The target was a PepSY domain-containing protein.

Target sequence: MKIQFNTLATASLALALAAGVSYAQEVHIPFSQLPPAVQQAVQQQKSHGATVRGYVSDRENGRTEYEVETIRHGMTRDISIDAAGHVLEVEQQVPLSQVPAAAKAAIQKGAAGGHLIRVEKVTSSMSSEVAYEAGIRAHGRYHEVRVHPDGSPAPESD

Starting minibinder sequence: DEYDELVGLIFDYWKADEKRFKKLAPKILKLMSKLYPDKGEKFSEAVEKGDDEAAYKVLLGVI

Co-folded model of the target and the binder:
């Protein structure tokens, strides 16, 4: 998750000289504040046995995305969905054995000096190639690294 | 189920800053003591000593 926020300049196009800051505002919200299509997706996850841990709304690039945080059989799955119910991204925890060797090597190198917490397979509606994201705790701090299947650095989403 | 709930709390704990560690540890201990009493005892001891590495190792054995 990341913290950003949008500035809505409603009255002045003359503010084009100011550095535009794209704000993503991540807010944990209750189920009742989810759009109906997202509520239906949540119920489908529950009917398949997932434990739903929470919901996040995230305003990014002038629109709101919703993240449904789930766990099933000890594995996390976070699903990003738009207001209409289209799945934008899925972050699915996977064992290292399912990570391509080059990506695994890059992740293990990035985790040197710390602890590898989990690895997620990231699928996106905007990309044909999956990515792998590693959660790493080092020096009392948590950070994430994302790599392509060949181990090269990948851009983080949101 | 309670295992999935515990796993979620463990990941929250690993991502947390110091303030959140203090709020999460009792919740983790409650579920660990129920599901894994021996690990719950070890986790409690590590937290009381401020031994973050020991606490991490106990939680790693759960997932």
């Amino acid at each position: 998750m990341k913290i950003q926020f949008n500035t809505l300049a409603t009255a002045s196009l003359a503010l084009a000289l100011a550095a535009g800051v794209s704000y993503a505002q991540e807010v944990h919200i209750p189920f009742s504040q989810l759009p109906p299509a997202v509520q239906q997706a949540v119920q489908q996850q529950k009917s398949h046995g997932a434990t739903v841990r929470g919901y996040v709304s995230d305003r990014e690039n002038g629109r709101t995305e919703y993240e449904v945080e789930t766990i099933r059989h000890g594995m996390t799955r976070d699903i990003s969905i738009d207001a209409a119910g289209h799945v934008l991204e899925v972050e699915q925890q996977v064992p290292l054995s399912q990570v391509p060797a080059a990506a695994k090597a890059a992740i293990q190198k990035g985790a040197a000096g710390g602890h590898l917490i989990r690895v997620e397979k990231v699928t996106s509606s905007m990309s044909s190639e999956v990515a792998y994201e590693a959660g790493i705790r080092a020096h009392g701090r948590y950070h994430e690294v994302r790599v392509h299947p060949d181990g090269s650095p990948a851009p983080e989403s949101d | 189920d309670e295992y999935d709930e515990l796993v979620g709390l463990i990941f929250d704990y690993w991502k947390a800053d110091e303030k959140r560690f203090k709020k999460l540890a009792p919740k983790i201990l409650k579920l660990m003591s129920k599901l894994y009493p021996d690990k719950g005892e070890k986790f409690s001891e590590a937290v009381e000593k401020g031994d973050d590495e020991a606490a991490y190792k106990v939680l790693l054995g759960v997932i």

All structures and binding effects described here were predicted by computation, and none is an experimental finding.

The first candidate combined L9K, F11T, W14D and Y56T, which weakened predicted affinity for the target. In the starting binder, F11 and W14 on helix 1 and Y56 on helix 4 all lay against target I117, and F11 also reached target T76, Q93 and R118. With polar replacements, no reliable binding arrangement emerged, probably because this hydrophobic cover was gone. The starting design remained the baseline.

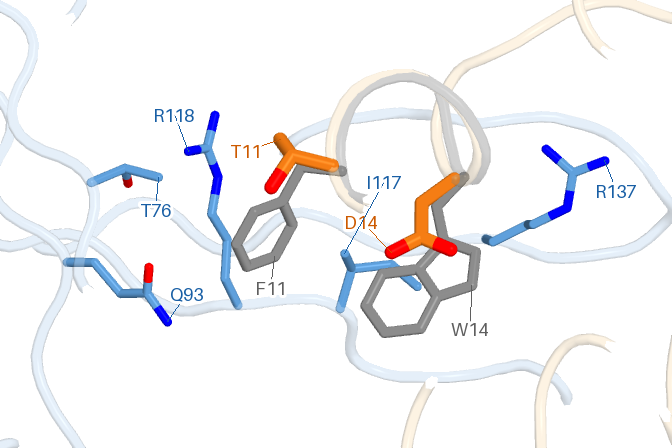
W14D and F11T laid onto the earlier pose near target I117, R118 and R137, with old side chains gray, new ones orange and target residues blue. Only one of the repeated predictions is pictured each time, with dashes for its possible hydrogen bonds; a bond that most other predictions lack is treated as absent in the text.

D4E, L9V and F11L yielded a binder expected to grip the target far less firmly than the baseline. Binder D4 had hydrogen-bonded to the backbone of the target loop at H73 and G74, whereas L9 had only grazed target R53. The candidate could not be placed with confidence. Lengthening the acid and removing the F11 ring may both have contributed.

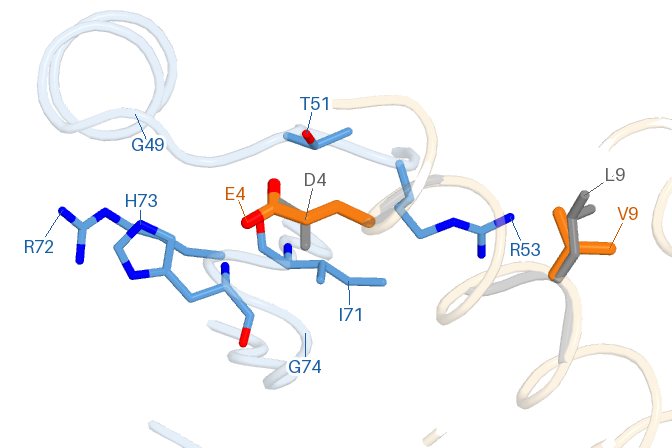
D4E and L9V laid onto the earlier pose, with target R53, I71, H73 and G74.

When the binder underwent D4S, G8D and F21Y, its complex was predicted to form much less readily. No dependable pose was found. Serine lacked the carboxylate that had engaged the target loop, and aspartate added bulk where binder G8 had sat close to target R53 and I71. Binder F21, on helix 2, had no steady contact to lose.

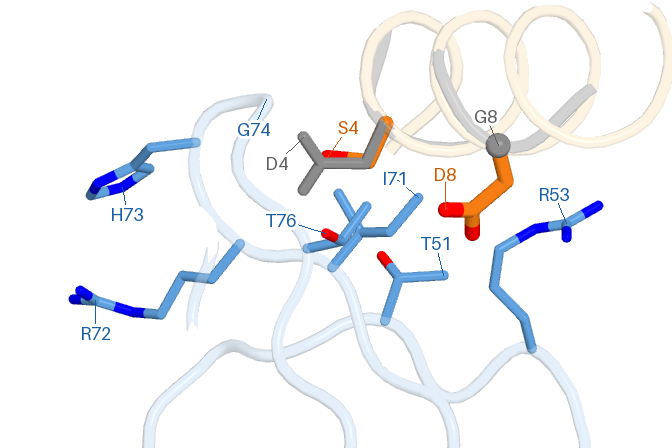
D4S and G8D overlaid on the earlier pose beside target R53, I71, H73 and G74.

Next came Y3M and D4E: modelled binding deteriorated sharply against the baseline. Binder Y3 had rested on target G74, beside the hydrogen bonds from D4, so both changes fell on the same loop contact. The candidate's placement was uncertain, and their separate effects could not be told apart.

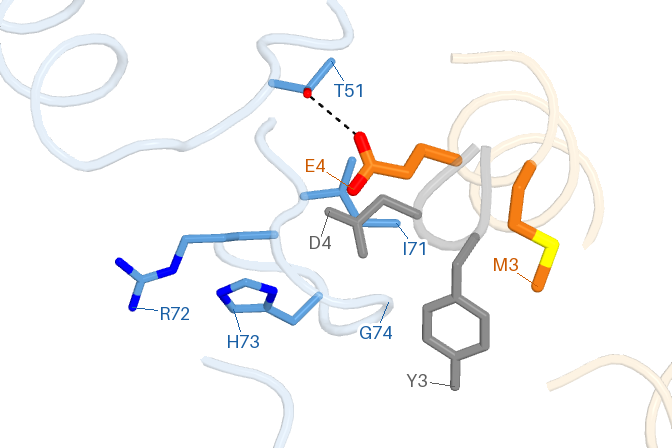
D4E and Y3M beside target I71, R72, H73 and G74.

The binder with V7K, W14L and Y56I was a stronger predicted hit than the baseline. L14 preserved the packing on target I117 and the backbone hydrogen bond to target R137, suggesting that a large ring was unnecessary there. I56 lay against target H115 and R137, where tyrosine had met H115 and I117, and binder K57 and L60 also settled onto H115.

Near the start of helix 1, K7 kept valine's contact with target G74 but not I71, while binder D1 and Y3 let go of target T51 and G74. The closer fit of helix 4 may have outweighed these losses. This candidate became the baseline.

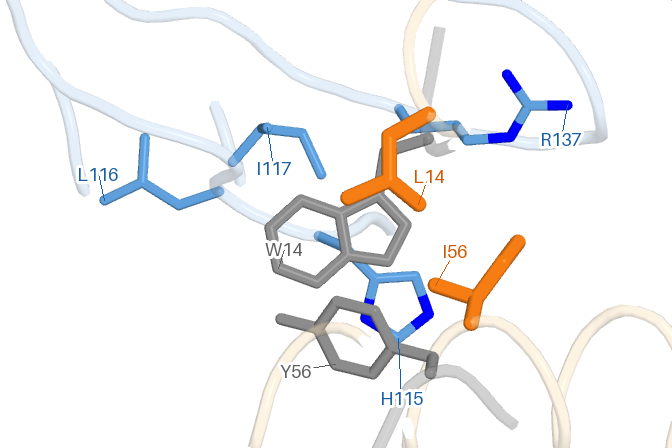
W14L and Y56I with target H115, I117 and R137.

For the D4V, F11E and E53N variant, computed affinity fell steeply relative to the baseline. Valine could not accept hydrogen bonds from the target loop, and glutamate put a charge where the F11 ring had covered target T76, I117 and R118. Binder E53, a hydrogen-bond partner of target H115, was altered too. Any of these might explain why no convincing pose emerged.

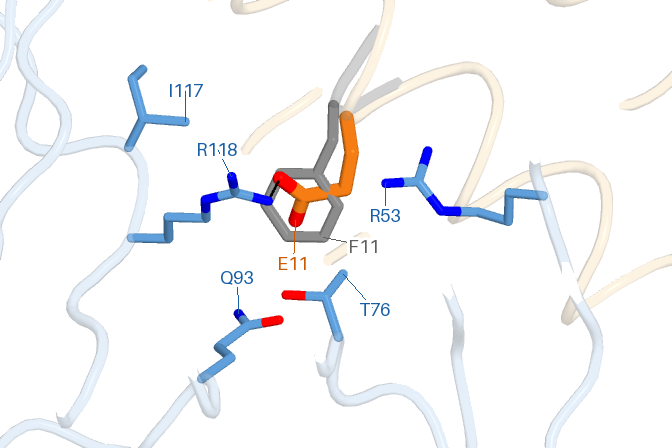
F11E among target T76, Q93, I117 and R118.

G8W, K15F and R20N together greatly weakened predicted affinity. W8 spread across target R53, E69, T70, I71 and T76, and F15 lay on target I117, R118 and Y142. Yet the binder shifted, and its D4 lost the hydrogen bonds to target H73 and G74. A plausible reading is that tryptophan, standing in for glycine, displaced helix 1, and the added packing could not repay the cost.

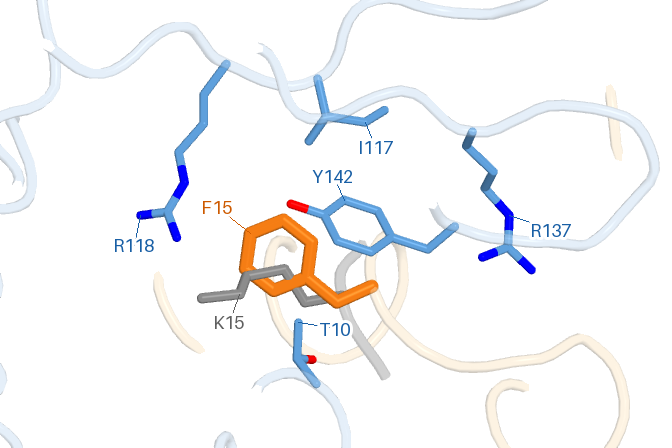
K15F beside target I117, R118 and Y142.

L14F and A16R yielded a binder expected to hold the target about as firmly as the baseline. F14 made the same contacts as leucine. In the loop after helix 1, R16 gave up alanine's backbone hydrogen bond to target R137 and brought a like charge near it, while binder I56 lost its contact with that arginine. These apparent drawbacks had little net effect, and neither change was kept.

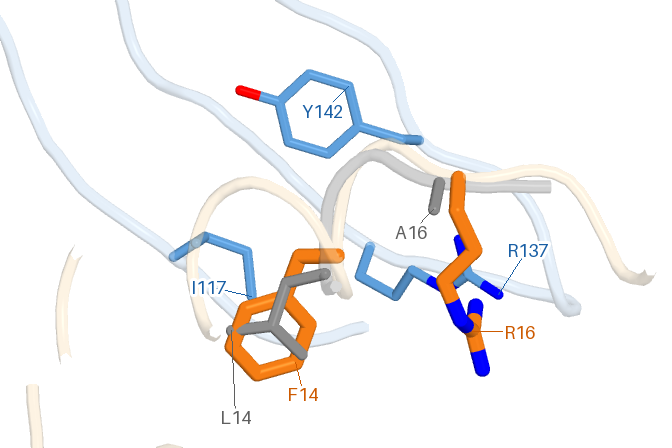
L14F and A16R near target I117, R137 and Y142.

Once the binder took on D4E and F11L, its complex was predicted to form less readily. E4 retained the loop hydrogen bonds and added one to target T51, and binder K7 gained bonds to target G74 and Q93. L11, however, only brushed target T76, I117 and R118, which phenylalanine had covered. The new polar contacts apparently did not compensate for the missing ring.

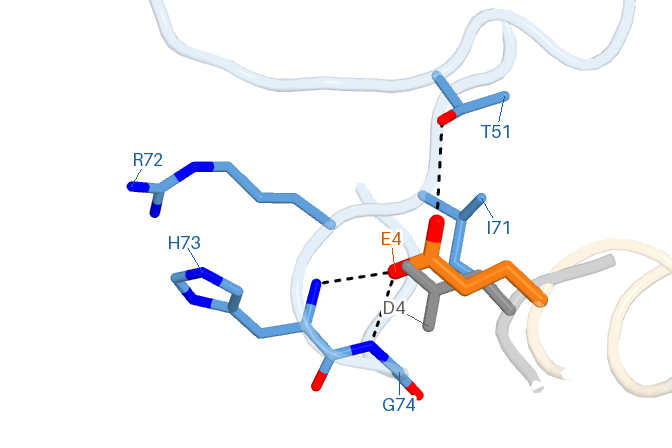
D4E with target T51, I71, H73 and G74.

Another candidate carried L14K, K15R, E53K and I63L: modelled binding deteriorated severely, and no trustworthy pose remained. Lysine replaced the leucine that had rested on target I117, and the acid bonded to target H115 became a base. Extra positive charge probably suited a surface bearing target R118 and R137 poorly.

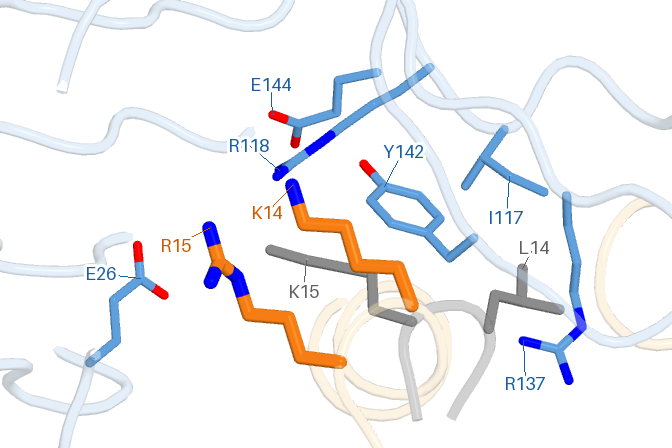
K15R and L14K laid onto the earlier pose near target I117, R118, R137 and Y142.

The binder with G8Q and F11S was a far weaker predicted hit than the baseline. Binder G8 had been close enough to target R53 for a backbone hydrogen bond, and glutamine may have crowded that approach. Serine was also too small to replace the ring's packing on target T76, I117 and R118. The candidate had no well-defined placement in which to check either explanation.

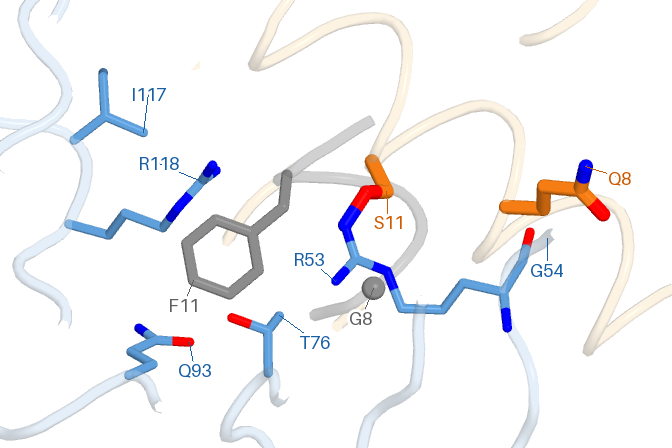
F11S and G8Q with target R53, T76, I117 and R118.

For the F11Y, L14F, G61E and I63E variant, computed affinity rose above the baseline. Y11 kept the aromatic packing and added a hydrogen bond to target Q93, as suited a ring with a hydroxyl at a site with a polar edge. F14 matched leucine's contacts, neither new glutamate steadily touched the target, and binder Y3 returned to target G74. Tyrosine seemed the likeliest contributor, although it was not tested alone. All four changes were carried forward.

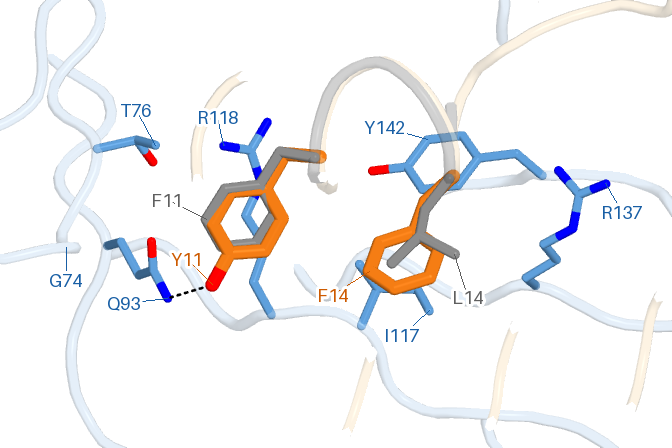
F11Y and L14F with target T76, Q93, I117, R118 and R137.

F14L and F21Q together improved predicted affinity. Leucine again lay on target I117 and kept the backbone bond to target R137. Q21 only skimmed that arginine, but binder A16 formed a backbone hydrogen bond to it, while Y3 left target G74. The loop after helix 1 may have become better seated, though neither change could be credited alone. This candidate became the baseline.

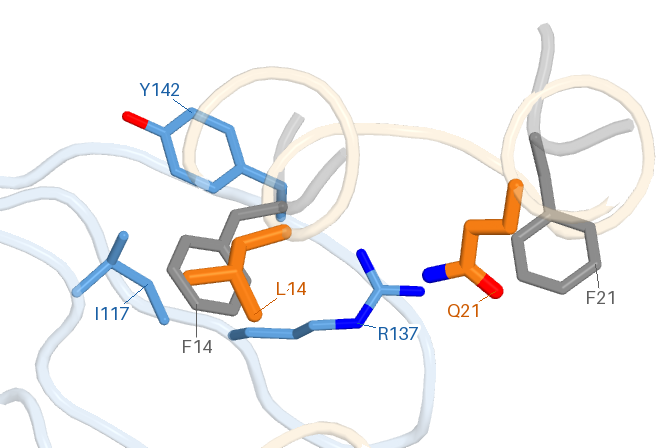
F14L and F21Q near target I117, R137 and Y142.

K15M and E63I yielded a binder expected to grip the target more firmly than the baseline. K15 had leaned on target Y142 while holding its positive charge near target R118. Methionine, similarly long and flexible but neutral, packed against both, plausibly relieving repulsion. The restored I63 made only glancing contact with target I117.

Elsewhere, binder Y11 reached target I71 and binder E53 pressed against target H115. Binder D12 came near the like charge of target E69, and binder K7 and L60 lost their packing on target G74 and I117, respectively. Both changes were kept.

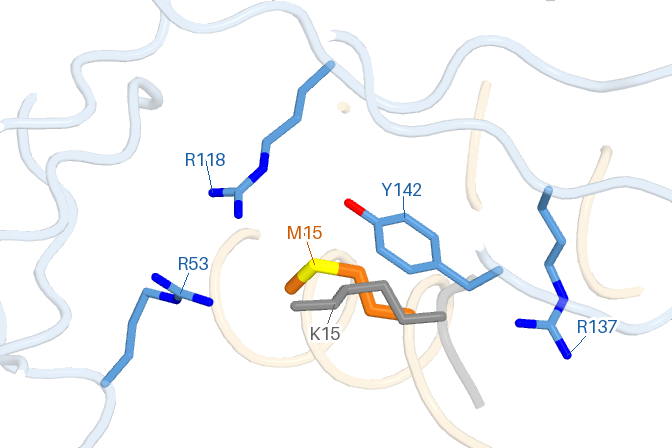
K15M beside target R118 and Y142.

When the binder underwent G8K, D12T, E53K and I56V, its complex was predicted to form far less readily. T12 lost the salt bridge to target R53, against which the positively charged K8 now lay. K53 lost the hydrogen bond to target H115, V56 no longer reached target R137, and binder D4 lost its bond to target H73. A new salt bridge from binder D52 to target R137 evidently did not offset these losses.

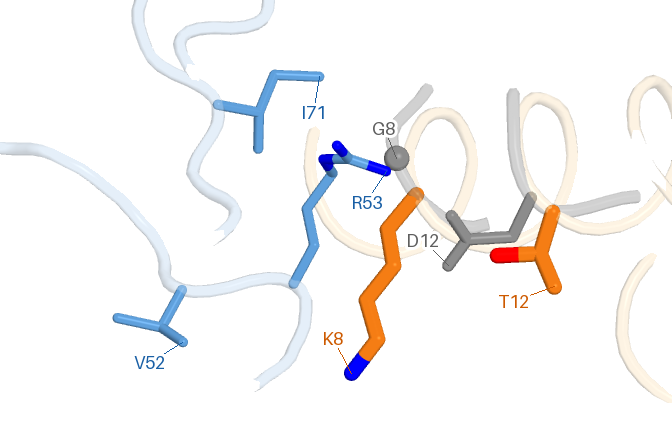
G8K and D12T near target V52, R53 and I71.

M15E, E53D, L60T and I63F were then combined: modelled binding deteriorated markedly against the baseline. Binder E15 and D52 formed salt bridges with target R118 and R137, but the pose shifted and Y11 left target I71. The shorter D53 scarcely reached target H115, and T60 lost it altogether. Loosening helix 4 may have cost more than charge pairing returned.

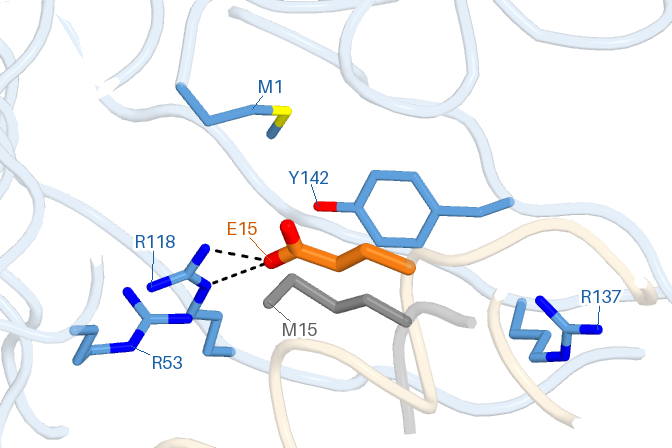
M15E with target R118, R137 and Y142.

The binder with K7S and E53Y was a much weaker predicted hit than the baseline. Serine, like lysine before it, only grazed target I71 and G74. Tyrosine, in contrast, gave up glutamate's hydrogen bond and packing with target H115. This pointed to binder position 53 as the likelier cause, although serine could also have made helix 1 less stable.

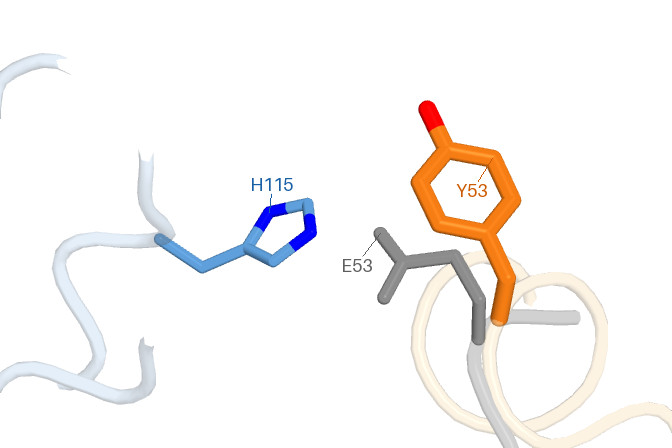
E53Y beside target H115.

For the D4E, G8A, M15R and L60F variant, computed affinity fell far below the baseline. E4 kept the hydrogen bond to target H73 but not G74, R15 returned a positive charge to the vicinity of target R118, and binder Y11 lost target I71. A8 gained packing on target R53, F60 reached target I117, and binder D52 paired with target R137, but these gains were apparently insufficient.

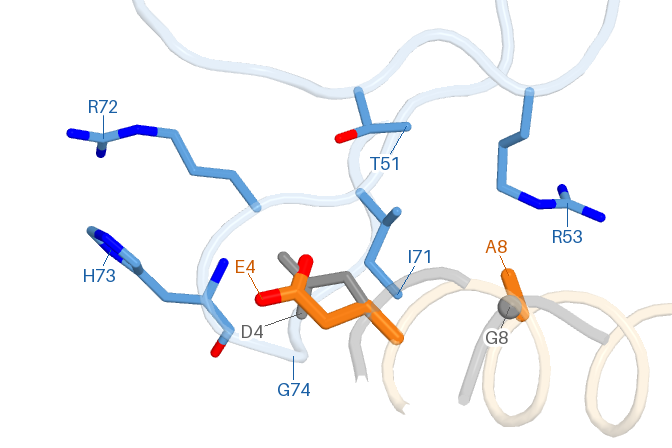
D4E and G8A with target R53, I71, H73 and G74.

The best design overall was the baseline established by K15M and E63I. It differed from the start by V7K, F11Y, W14L, K15M, F21Q, Y56I and G61E, had a confidently modelled interface, and was predicted to bind far better than the starting design.

Final sequence: DEYDELKGLIYDYLMADEKRQKKLAPKILKLMSKLYPDKGEKFSEAVEKGDDEAAIKVLLEVI

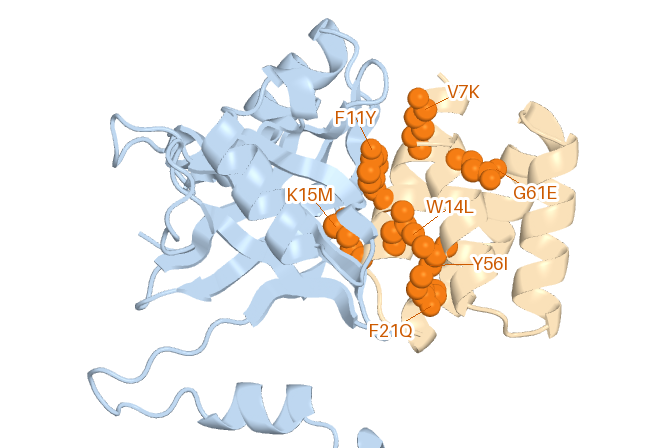
The whole final complex, with the target pale blue, the binder pale orange and side chains that differ from the start as orange spheres.

The predictions favored an aromatic ring at binder position 11, lying across target I71, T76, I117 and R118, with tyrosine adding a hydrogen bond to target Q93. Beside it, they favored a hydrophobic residue at 14 on target I117, for which leucine sufficed, and a neutral, flexible methionine at 15 against target R118 and Y142. The binder backbone at 14 and 16 held target R137.

Around this center, the favored binder acids were D4 for the target backbone at H73 and G74, D12 for target R53, and E53 for target H115. Binder I56, K57 and L60 completed the packing around that histidine, and position 8 stayed glycine where helix 1 passed close to the target.

The predictions disfavored candidates that removed the ring at 11, put a charge at 14 or arginine at 15, added a side chain at 8, or replaced D4 or E53, even with the other acid. Because changes always came in groups, these preferences were inferences, but new contacts repeatedly failed to make up for disturbing the established ones.